Researcher: The target is a nucleotidyltransferase domain-containing protein from a Candidatus Acetothermia bacterium.

Target sequence: MGERKELLEKELSRLLEFVKKEEPPPEKVILFGSMGRGEEVAEWTDLDIVIIQPTDLPFFQRIRRFLERFNPQVAMDVLIYTPEEFAELASTRRFFREEILERGQVIYERGRDLV

Starting nanobody, numbered sequentially along the chain: EVQLVESGGGLVQPGGSLRLSCTASGMISSLNLMGWYRQAPGNQRELAATIDSGGTTDYADSVKGRFTISRDKNTVYLQMNSLKPEDTAVYYCHLMTLRYGVRLKDYWGQGTQVTVSS

Here is the predicted structure of the unmutated complex.
């Protein structure tokens, strides 16, 4: 229990250091799902991450390239959208508005210090 | 249940060609990524080629110009030309897709052996 939580928190710290060094860095990174909602960490708990960044890559090529470069050490679901794509999804899809924007936790935002 | 069925591996001489195929069956989102990874003995599994449902491809540097990936719906093909001994590996079909619009799922084939040897 505590071991899994520590692994997830270490991975989140590693992720934040990774995204800060990207060129360009993302505009925002959001943790959602059970950890984003602050739920109790279980042995099977995964990281659910949305990265919002400019890119010319098609959707799945963004994710594949990210996974190869970051090489997650824990189970991770990552979705990568451009700012324009995410704004549209958040305005038109309940899941993006409610589960990601409202119930998620912004863990990185370009140009801001976050706690 | 998603299943990946691979074929086309075998033994070939340097400079020869092989064509791999992989068919994904089951309930699969129309938006997906299919591709081929390879693993030689003692090495980590590495990307060879990918193609998404829109037809956008990507290749490892070591195979660019020699390998061509293509697809027809849920079947992906890897045309491997000018094969070198260094291409000897088990080639795994890979599918990345979304379930329920937001949940990533990866699927892997059982692997097919490609051996390039004189």
């Amino acid at each position: 229990m505590g071991e899994r939580k520590e692994l997830l928190e270490k991975e989140l710290s590693r992720l934040l250091e990774f995204v800060k060094k990207e060129e360009p860095p993302p505009e925002k990174v959001i943790l959602f799902g059970s950890m984003g909602r602050g739920e109790e960490v279980a042995e099977w708990t995964d990281l659910d991450i949305v990265i919002i960044q400019p890119t010319d890559l098609p959707f799945f090529q963004r994710i594949r390239r990210f996974l190869e470069r970051f090489n997650p050490q824990v189970a991770m679901d990552v979705l990568i959208y451009t700012p324009e794509e995410f704004a549209e999804l958040a305005s038109t899809r309940r899941f993006f508005r409610e589960e990601i924007l409202e119930r998620g936790q912004v863990i990185y935002e370009r140009g801001r210090d976050l706690v | 249940e998603v299943q990946l069925v691979e074929s086309g591996g075998g033994l070939v001489q340097p400079g020869g060609s092989l064509r791999l195929s992989c068919t994904a069956s089951g309930m699969i989102s129309s938006l997906n990524l299919m591709g081929w990874y390879r693993q030689a003995p003692g090495n980590q599994r590495e990307l060879a080629a990918t193609i998404d449902s829109g037809g956008t491809t990507d290749y490892a540097d070591s195979v660019k110009g020699r390998f061509t990936i293509s697809r027809d719906k849920n079947t992906v093909y890897l045309q491997m030309n000018s094969l070198k001994p260094e291409d000897t590996a088990v080639y795994y079909c890979h599918l990345m897709t979304l379930r329920y619009g937001v949940r990533l799922k990866d699927y892997w084939g059982q692997g097919t052996q490609v051996t390039v040897s004189s």

All structures and binding outcomes here are computed, with nothing measured in a laboratory.

I'm curious whether L31V/D58T leaves the target bound more firmly. Binder L31, in CDR1, grazes target F60, while binder D58, in CDR2, packs against target R64 and forms a salt bridge with it.

Modeller: No, less firmly, by prediction, so the starting design remains the parent. The variant has no reliable placement on the target. Threonine cannot supply aspartate's negative charge, a plausible cost, though L31V may contribute.

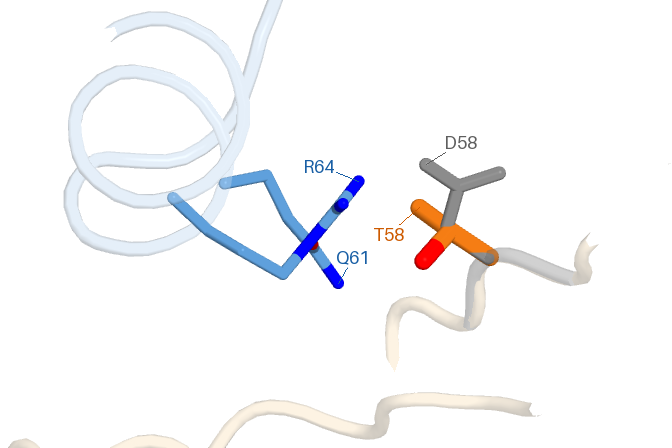
D58T near target Q61 and R64, overlaid on the parent's pose, with the old side chain gray, the new one orange and target residues blue. These views use one predicted model apiece and draw its polar contacts as dashes; the text counts only contacts that most of the models share.

Researcher: What would you expect from T57S/R103V? Binder T57 in CDR2 only brushes target Q61, as R103 in CDR3 does target D77.

Modeller: Expect weaker binding, with no clear pose. Such faint contacts explain little, although valine does remove a positive charge near an acidic target residue.

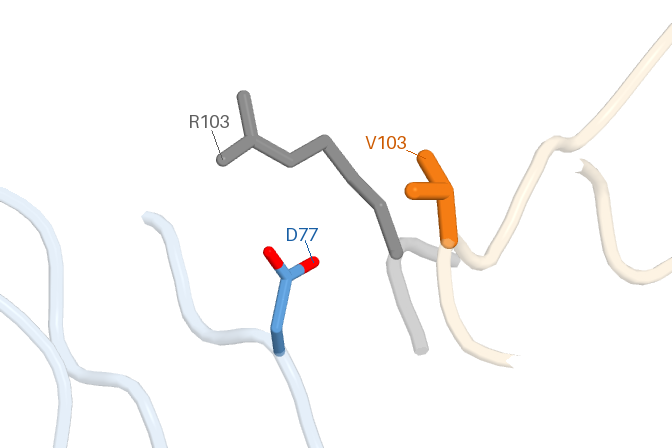
R103V beside target D77.

Researcher: What consequence does L98Y/L104S have? In the binder's CDR3, L98 rests on target F59 and F60, and L104 on target I63 and V78.

Modeller: Predicted binding becomes weaker, and the pose is uncertain. Both leucines cover hydrophobic surface, which serine may be too small and polar to fill, and where tyrosine may fit awkwardly.

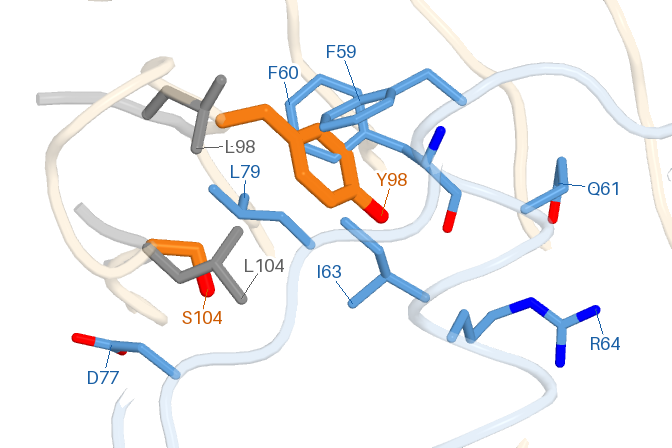
L98Y/L104S overlaid on the parent's pose, with target F59, F60, Q61, I63, R64, D77 and L79.

Researcher: Would D58T/T97K be a step backward? Binder D58 pairs with target R64, and T97, in CDR3, skims target F60.

Modeller: Yes, computed binding worsens, without a dependable pose. D58T has now fared poorly with different partners, which points toward the lost charge without isolating it.

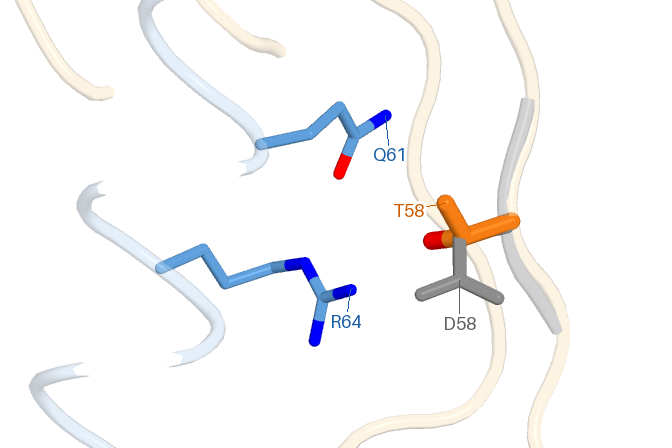
D58T overlaid on the parent's pose, near target Q61 and R64.

Researcher: Could L31V/T50Q give a tighter hold? Binder L31 lies at the edge of target F60. In CDR2, T50 hydrogen-bonds to target Q61 and leans on target R64.

Modeller: No, a looser hold is predicted, and the binder's position is unresolved. Glutamine can hydrogen-bond too, but may be too long here. L31V also remains a suspect.

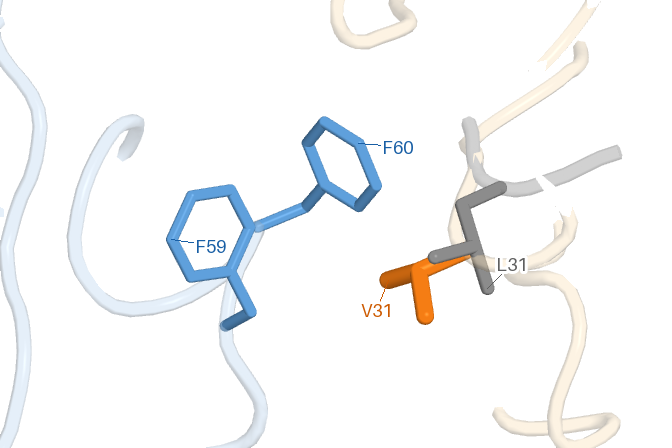
L31V beside target F59 and F60.

Researcher: Tell me whether L33F/T50I affects binding. Binder L33, in CDR1, packs against target F60 and R64, and T50 meets target Q61 and R64.

Modeller: It seems to: modelled binding weakens, and no convincing pose emerges. Isoleucine lacks threonine's hydroxyl, and enlarging both residues could crowd target R64.

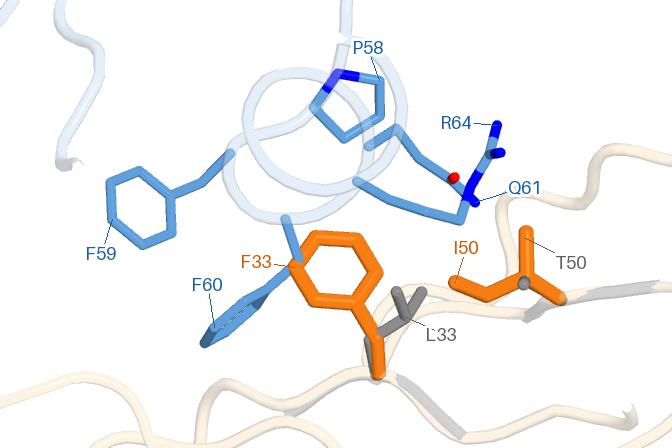
L33F/T50I overlaid on the parent's pose, with target P58, F59, F60, Q61 and R64.

Researcher: Does L31N/T56N leave the target bound more firmly? Binder L31 hardly reaches target F60. T56, in CDR2, sits against target P58 and has a backbone hydrogen bond with target Q61.

Modeller: Yes, far more firmly in the prediction, and this becomes the parent. Binder N31 now packs against target F60, while N56 stays on target P58 but loses the hydrogen bond. Asparagine may suit the local loop shapes, but the contacts hardly explain so large a gain, and neither mutation can be credited alone.

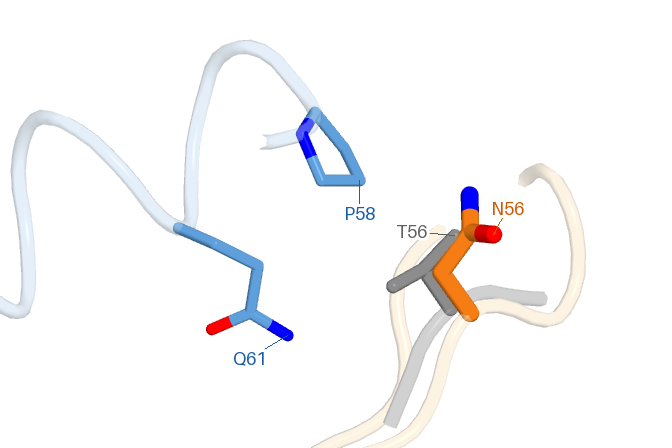
T56N beside target P58 and Q61.

Researcher: What would you expect from N32H/T50I? Binder N32, in CDR1, grazes target F60, and T50 still bonds to target Q61 and touches target R64.

Modeller: Expect much weaker binding, with no trustworthy pose. Larger residues at binder position 50 keep accompanying losses, suggesting limited room, though histidine at 32 could also interfere.

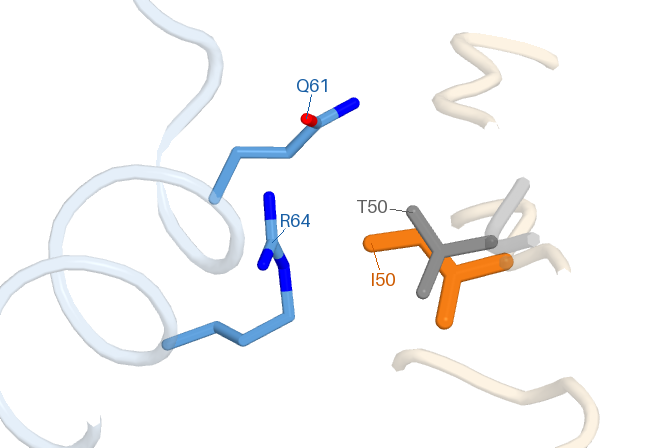
T50I beside target Q61 and R64.

Researcher: What consequence does D52R/D58F have? Binder D52, in CDR2, brushes target P58, and binder D58 now forms salt bridges with target R64 and R65.

Modeller: Predicted binding becomes far weaker, and the complex is poorly defined. Phenylalanine cannot make those bridges, and the added arginine may be unwelcome near a positively charged target helix.

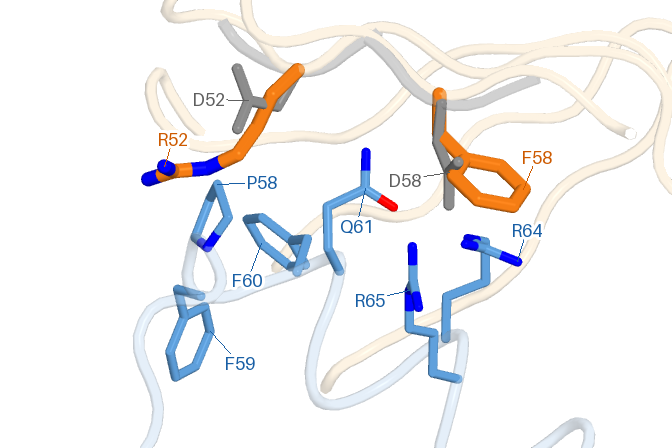
D52R/D58F overlaid on the parent's pose, with target P58, F59, F60, Q61, R64 and R65.

Researcher: Would N32R/L104Q be a step backward? Binder N32 has marginal contact with target F60, and L104 rests on target I63.

Modeller: Yes, computed binding worsens sharply, leaving no reliable pose. Glutamine, like serine earlier, puts a polar group where leucine met hydrophobic surface. The long, charged arginine may add to the cost.

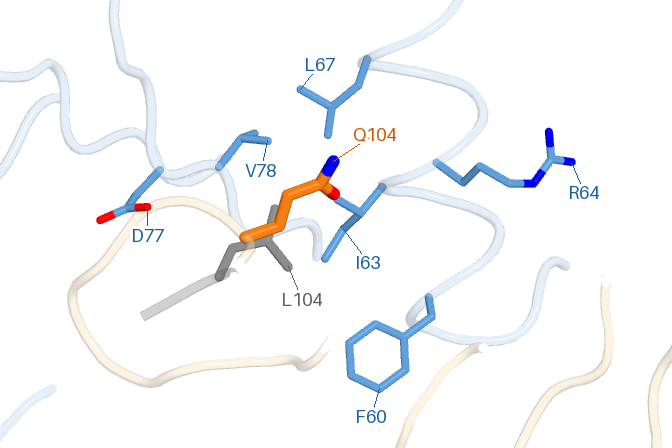
L104Q overlaid on the parent's pose, with target F60, I63, R64, L67, D77 and V78.

Researcher: Could D58S/L104H give a tighter hold? Binder D58 pairs with target R64 and R65, and L104 packs against target I63.

Modeller: No, the predicted hold is much looser and the placement unclear. Serine gives up the charge, and histidine is more polar than leucine. Either could account for it.

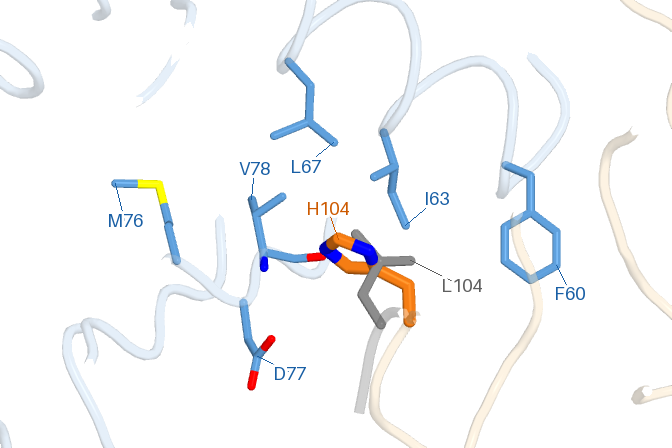
L104H with target F60, I63, L67, M76, D77 and V78.

Researcher: Tell me whether T50H/T97V affects binding. Binder T50 bonds to target Q61 and lies against target R64, while T97 skims target F60.

Modeller: It seems to: modelled binding weakens greatly, with no settled pose. Histidine fits the idea that binder position 50 dislikes bulk, but every change there has come with another mutation.

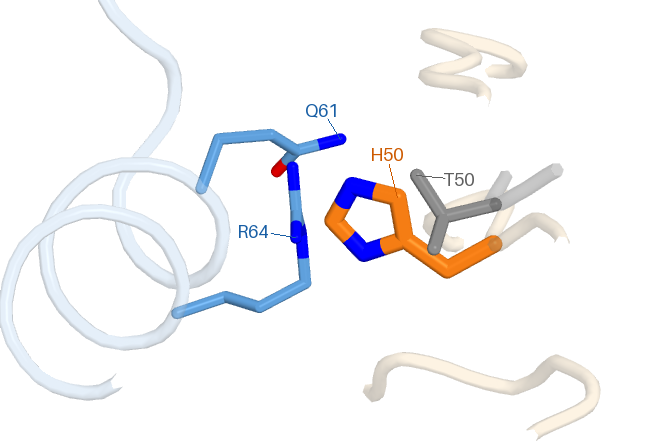
T50H beside target Q61 and R64.

Researcher: I'm curious whether D58E/Y100D leaves the target bound more firmly. Binder D58 bridges to target R64 and R65, while Y100, in CDR3, has no consistent target contact.

Modeller: Yes, more firmly, by prediction, making this the parent. Binder E58 keeps the salt bridges and also packs against target Q61. Unlike threonine, serine or phenylalanine, glutamate preserves the charge, and it reaches farther than aspartate. Binder D100 has no consistent contact here, but its charge could still help.

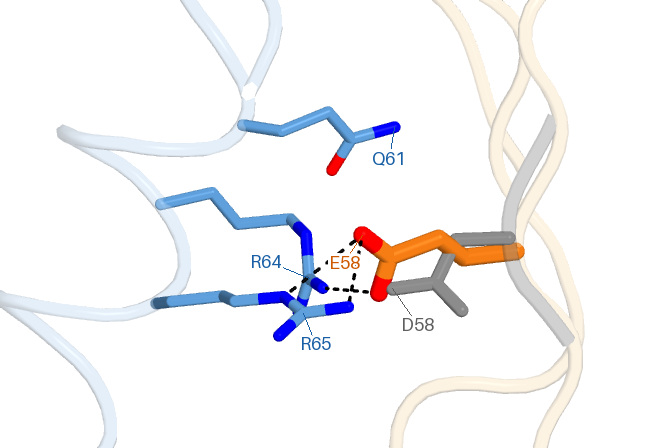
D58E with target Q61, R64 and R65.

Researcher: What would you expect from M96W/G101A? In the binder's CDR3, M96 lies on target F60 and I63, and G101 just reaches target Y81.

Modeller: Expect stronger binding, and both mutations carry forward. Binder W96 covers the same residues, probably more fully with its broad ring. Binder A101 gains a backbone hydrogen bond with target Y81 and packs against target L89 and F96, perhaps steadying the loop. Binder L104 also gains target L79. Meanwhile binder L33 leaves target R64 and T50 loses its bond to target Q61, so those contacts appear dispensable.

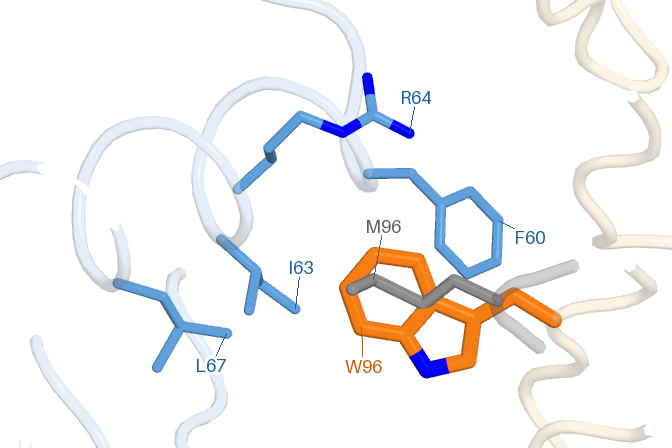
M96W with target F60, I63, R64 and L67.

Researcher: What consequence does D52T/A101R have? Binder D52 grazes target P58, while A101 bonds through the backbone with target Y81 and nestles against target L89 and F96.

Modeller: Predicted binding becomes far weaker, without a credible pose. Arginine is probably too large and charged for a hydrophobic spot that accepts glycine or alanine. Losing the acid at binder position 52 may matter too.

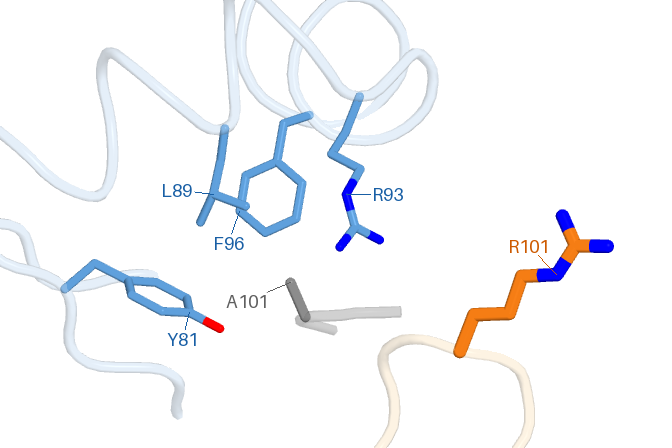
A101R overlaid on the parent's pose, with target Y81, L89, R93 and F96.

Researcher: Would N31E/L104F be a step backward? Binder N31 now only brushes target F60, and L104 packs against target F59, I63 and L79.

Modeller: Yes, computed binding worsens greatly. Binder E31 still just brushes target F60, while F104 keeps leucine's partners and adds target F60. Binder R103 gains salt bridges with target D48 and D77. However, binder A101 loses target Y81, L89 and F96, meeting target F95 instead. The bulkier ring may shift CDR3 out of a better seat despite the new contacts, though N31E cannot be excluded.

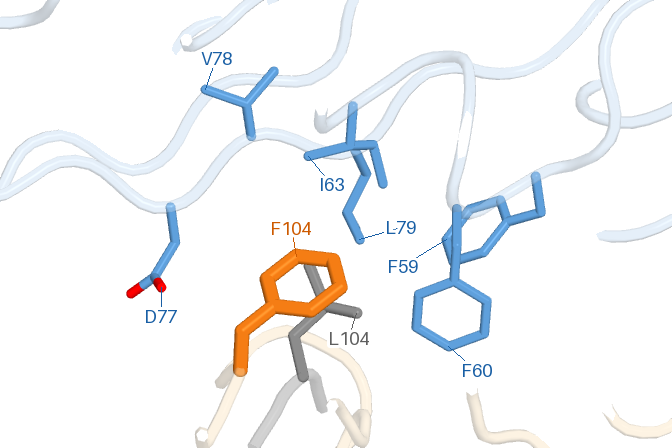
L104F with target F59, F60, I63, D77, V78 and L79.

Researcher: Could T97E/R99I give a tighter hold? Binder T97 skims target F60, and R99, also in CDR3, makes no lasting target contact.

Modeller: Yes, a tighter hold is predicted, and this becomes the parent. Binder E97 still only skims target F60, I99 makes no lasting contact, and A101 loses target L89, so contacts don't explain the gain. Both mutations make CDR3 more negative, which might suit the target's arginines.

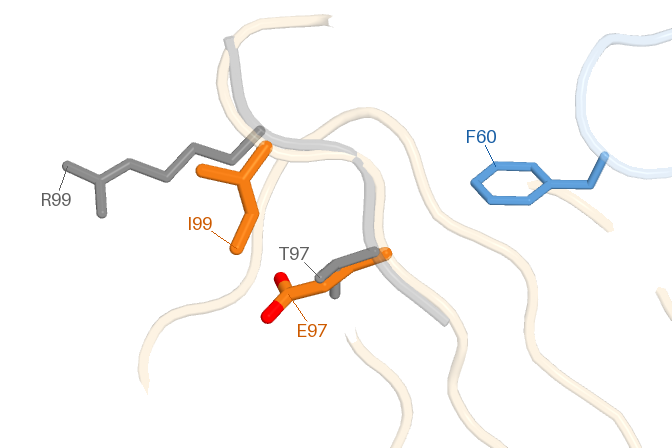
T97E/R99I with target F60.

Researcher: Tell me whether L33Y/V102W affects binding. Binder L33 rests on target F60, and V102, in CDR3, on target L79, F95 and F96.

Modeller: It doesn't appear to: predicted binding is about the same, so the parent stays. Binder Y33 keeps target F60, W102 keeps target F95 and F96 but loses target L79, and A101 regains target L89. The larger rings seem tolerated, though opposing effects could be cancelling.

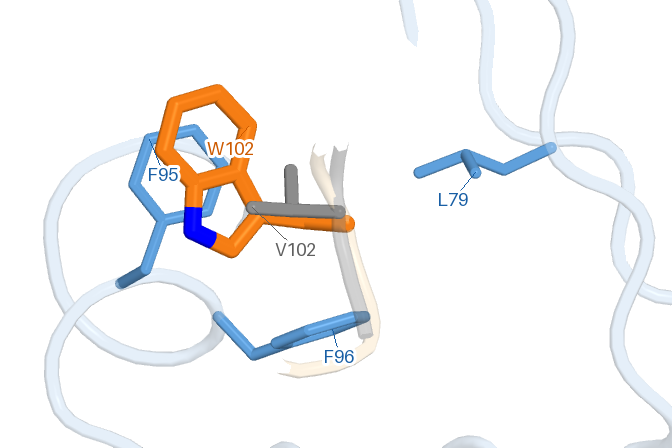
V102W with target L79, F95 and F96.

Researcher: Which design comes out best, and what does this target want?

Modeller: The best carries L31N/T56N/D58E/M96W/T97E/R99I/Y100D/G101A. It has a confidently modelled interface and is predicted to bind far better than the starting design.

Final sequence: EVQLVESGGGLVQPGGSLRLSCTASGMISSNNLMGWYRQAPGNQRELAATIDSGGNTEYADSVKGRFTISRDKNTVYLQMNSLKPEDTAVYYCHLWELIDAVRLKDYWGQGTQVTVSS

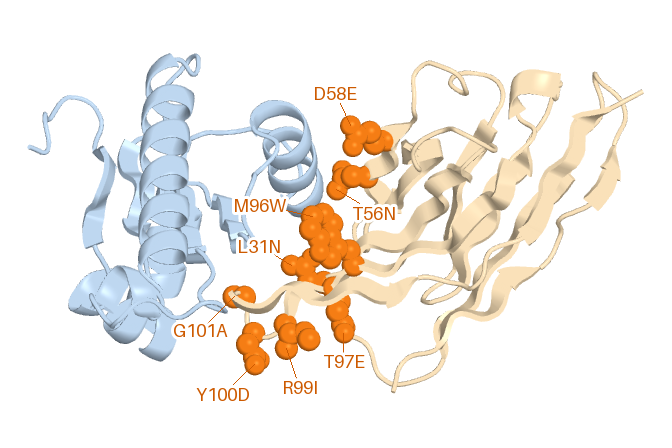
The whole final complex, with the target pale blue, the binder pale orange and side chains differing from the start as orange spheres.

Modeller: The predictions favor hydrophobic CDR3 side chains over the target's hydrophobic surface. Binder W96 covers target F60, I63, R64 and L67, L98 meets target F59 and F60, V102 meets target L79, F95 and F96, and L104 meets target F59 and L79. A small residue suits binder position 101, where alanine touches target F96 and shares a backbone hydrogen bond with target Y81. In this final model, binder D100 also has a backbone bond with target R93.

In CDR2, they favor an acid at binder position 58, with glutamate reaching target Q61, R64 and R65. Around it, binder N56 rests on target P58, T57 has a backbone bond with target Q61, and framework L47 packs against target R64. From CDR1, binder L33 covers target F60.

The predictions argue against removing the charge at binder position 58, enlarging T50, placing arginine at 101, or replacing L104 with something polar or bulkier. Because all these mutations came in pairs, each preference is an inference.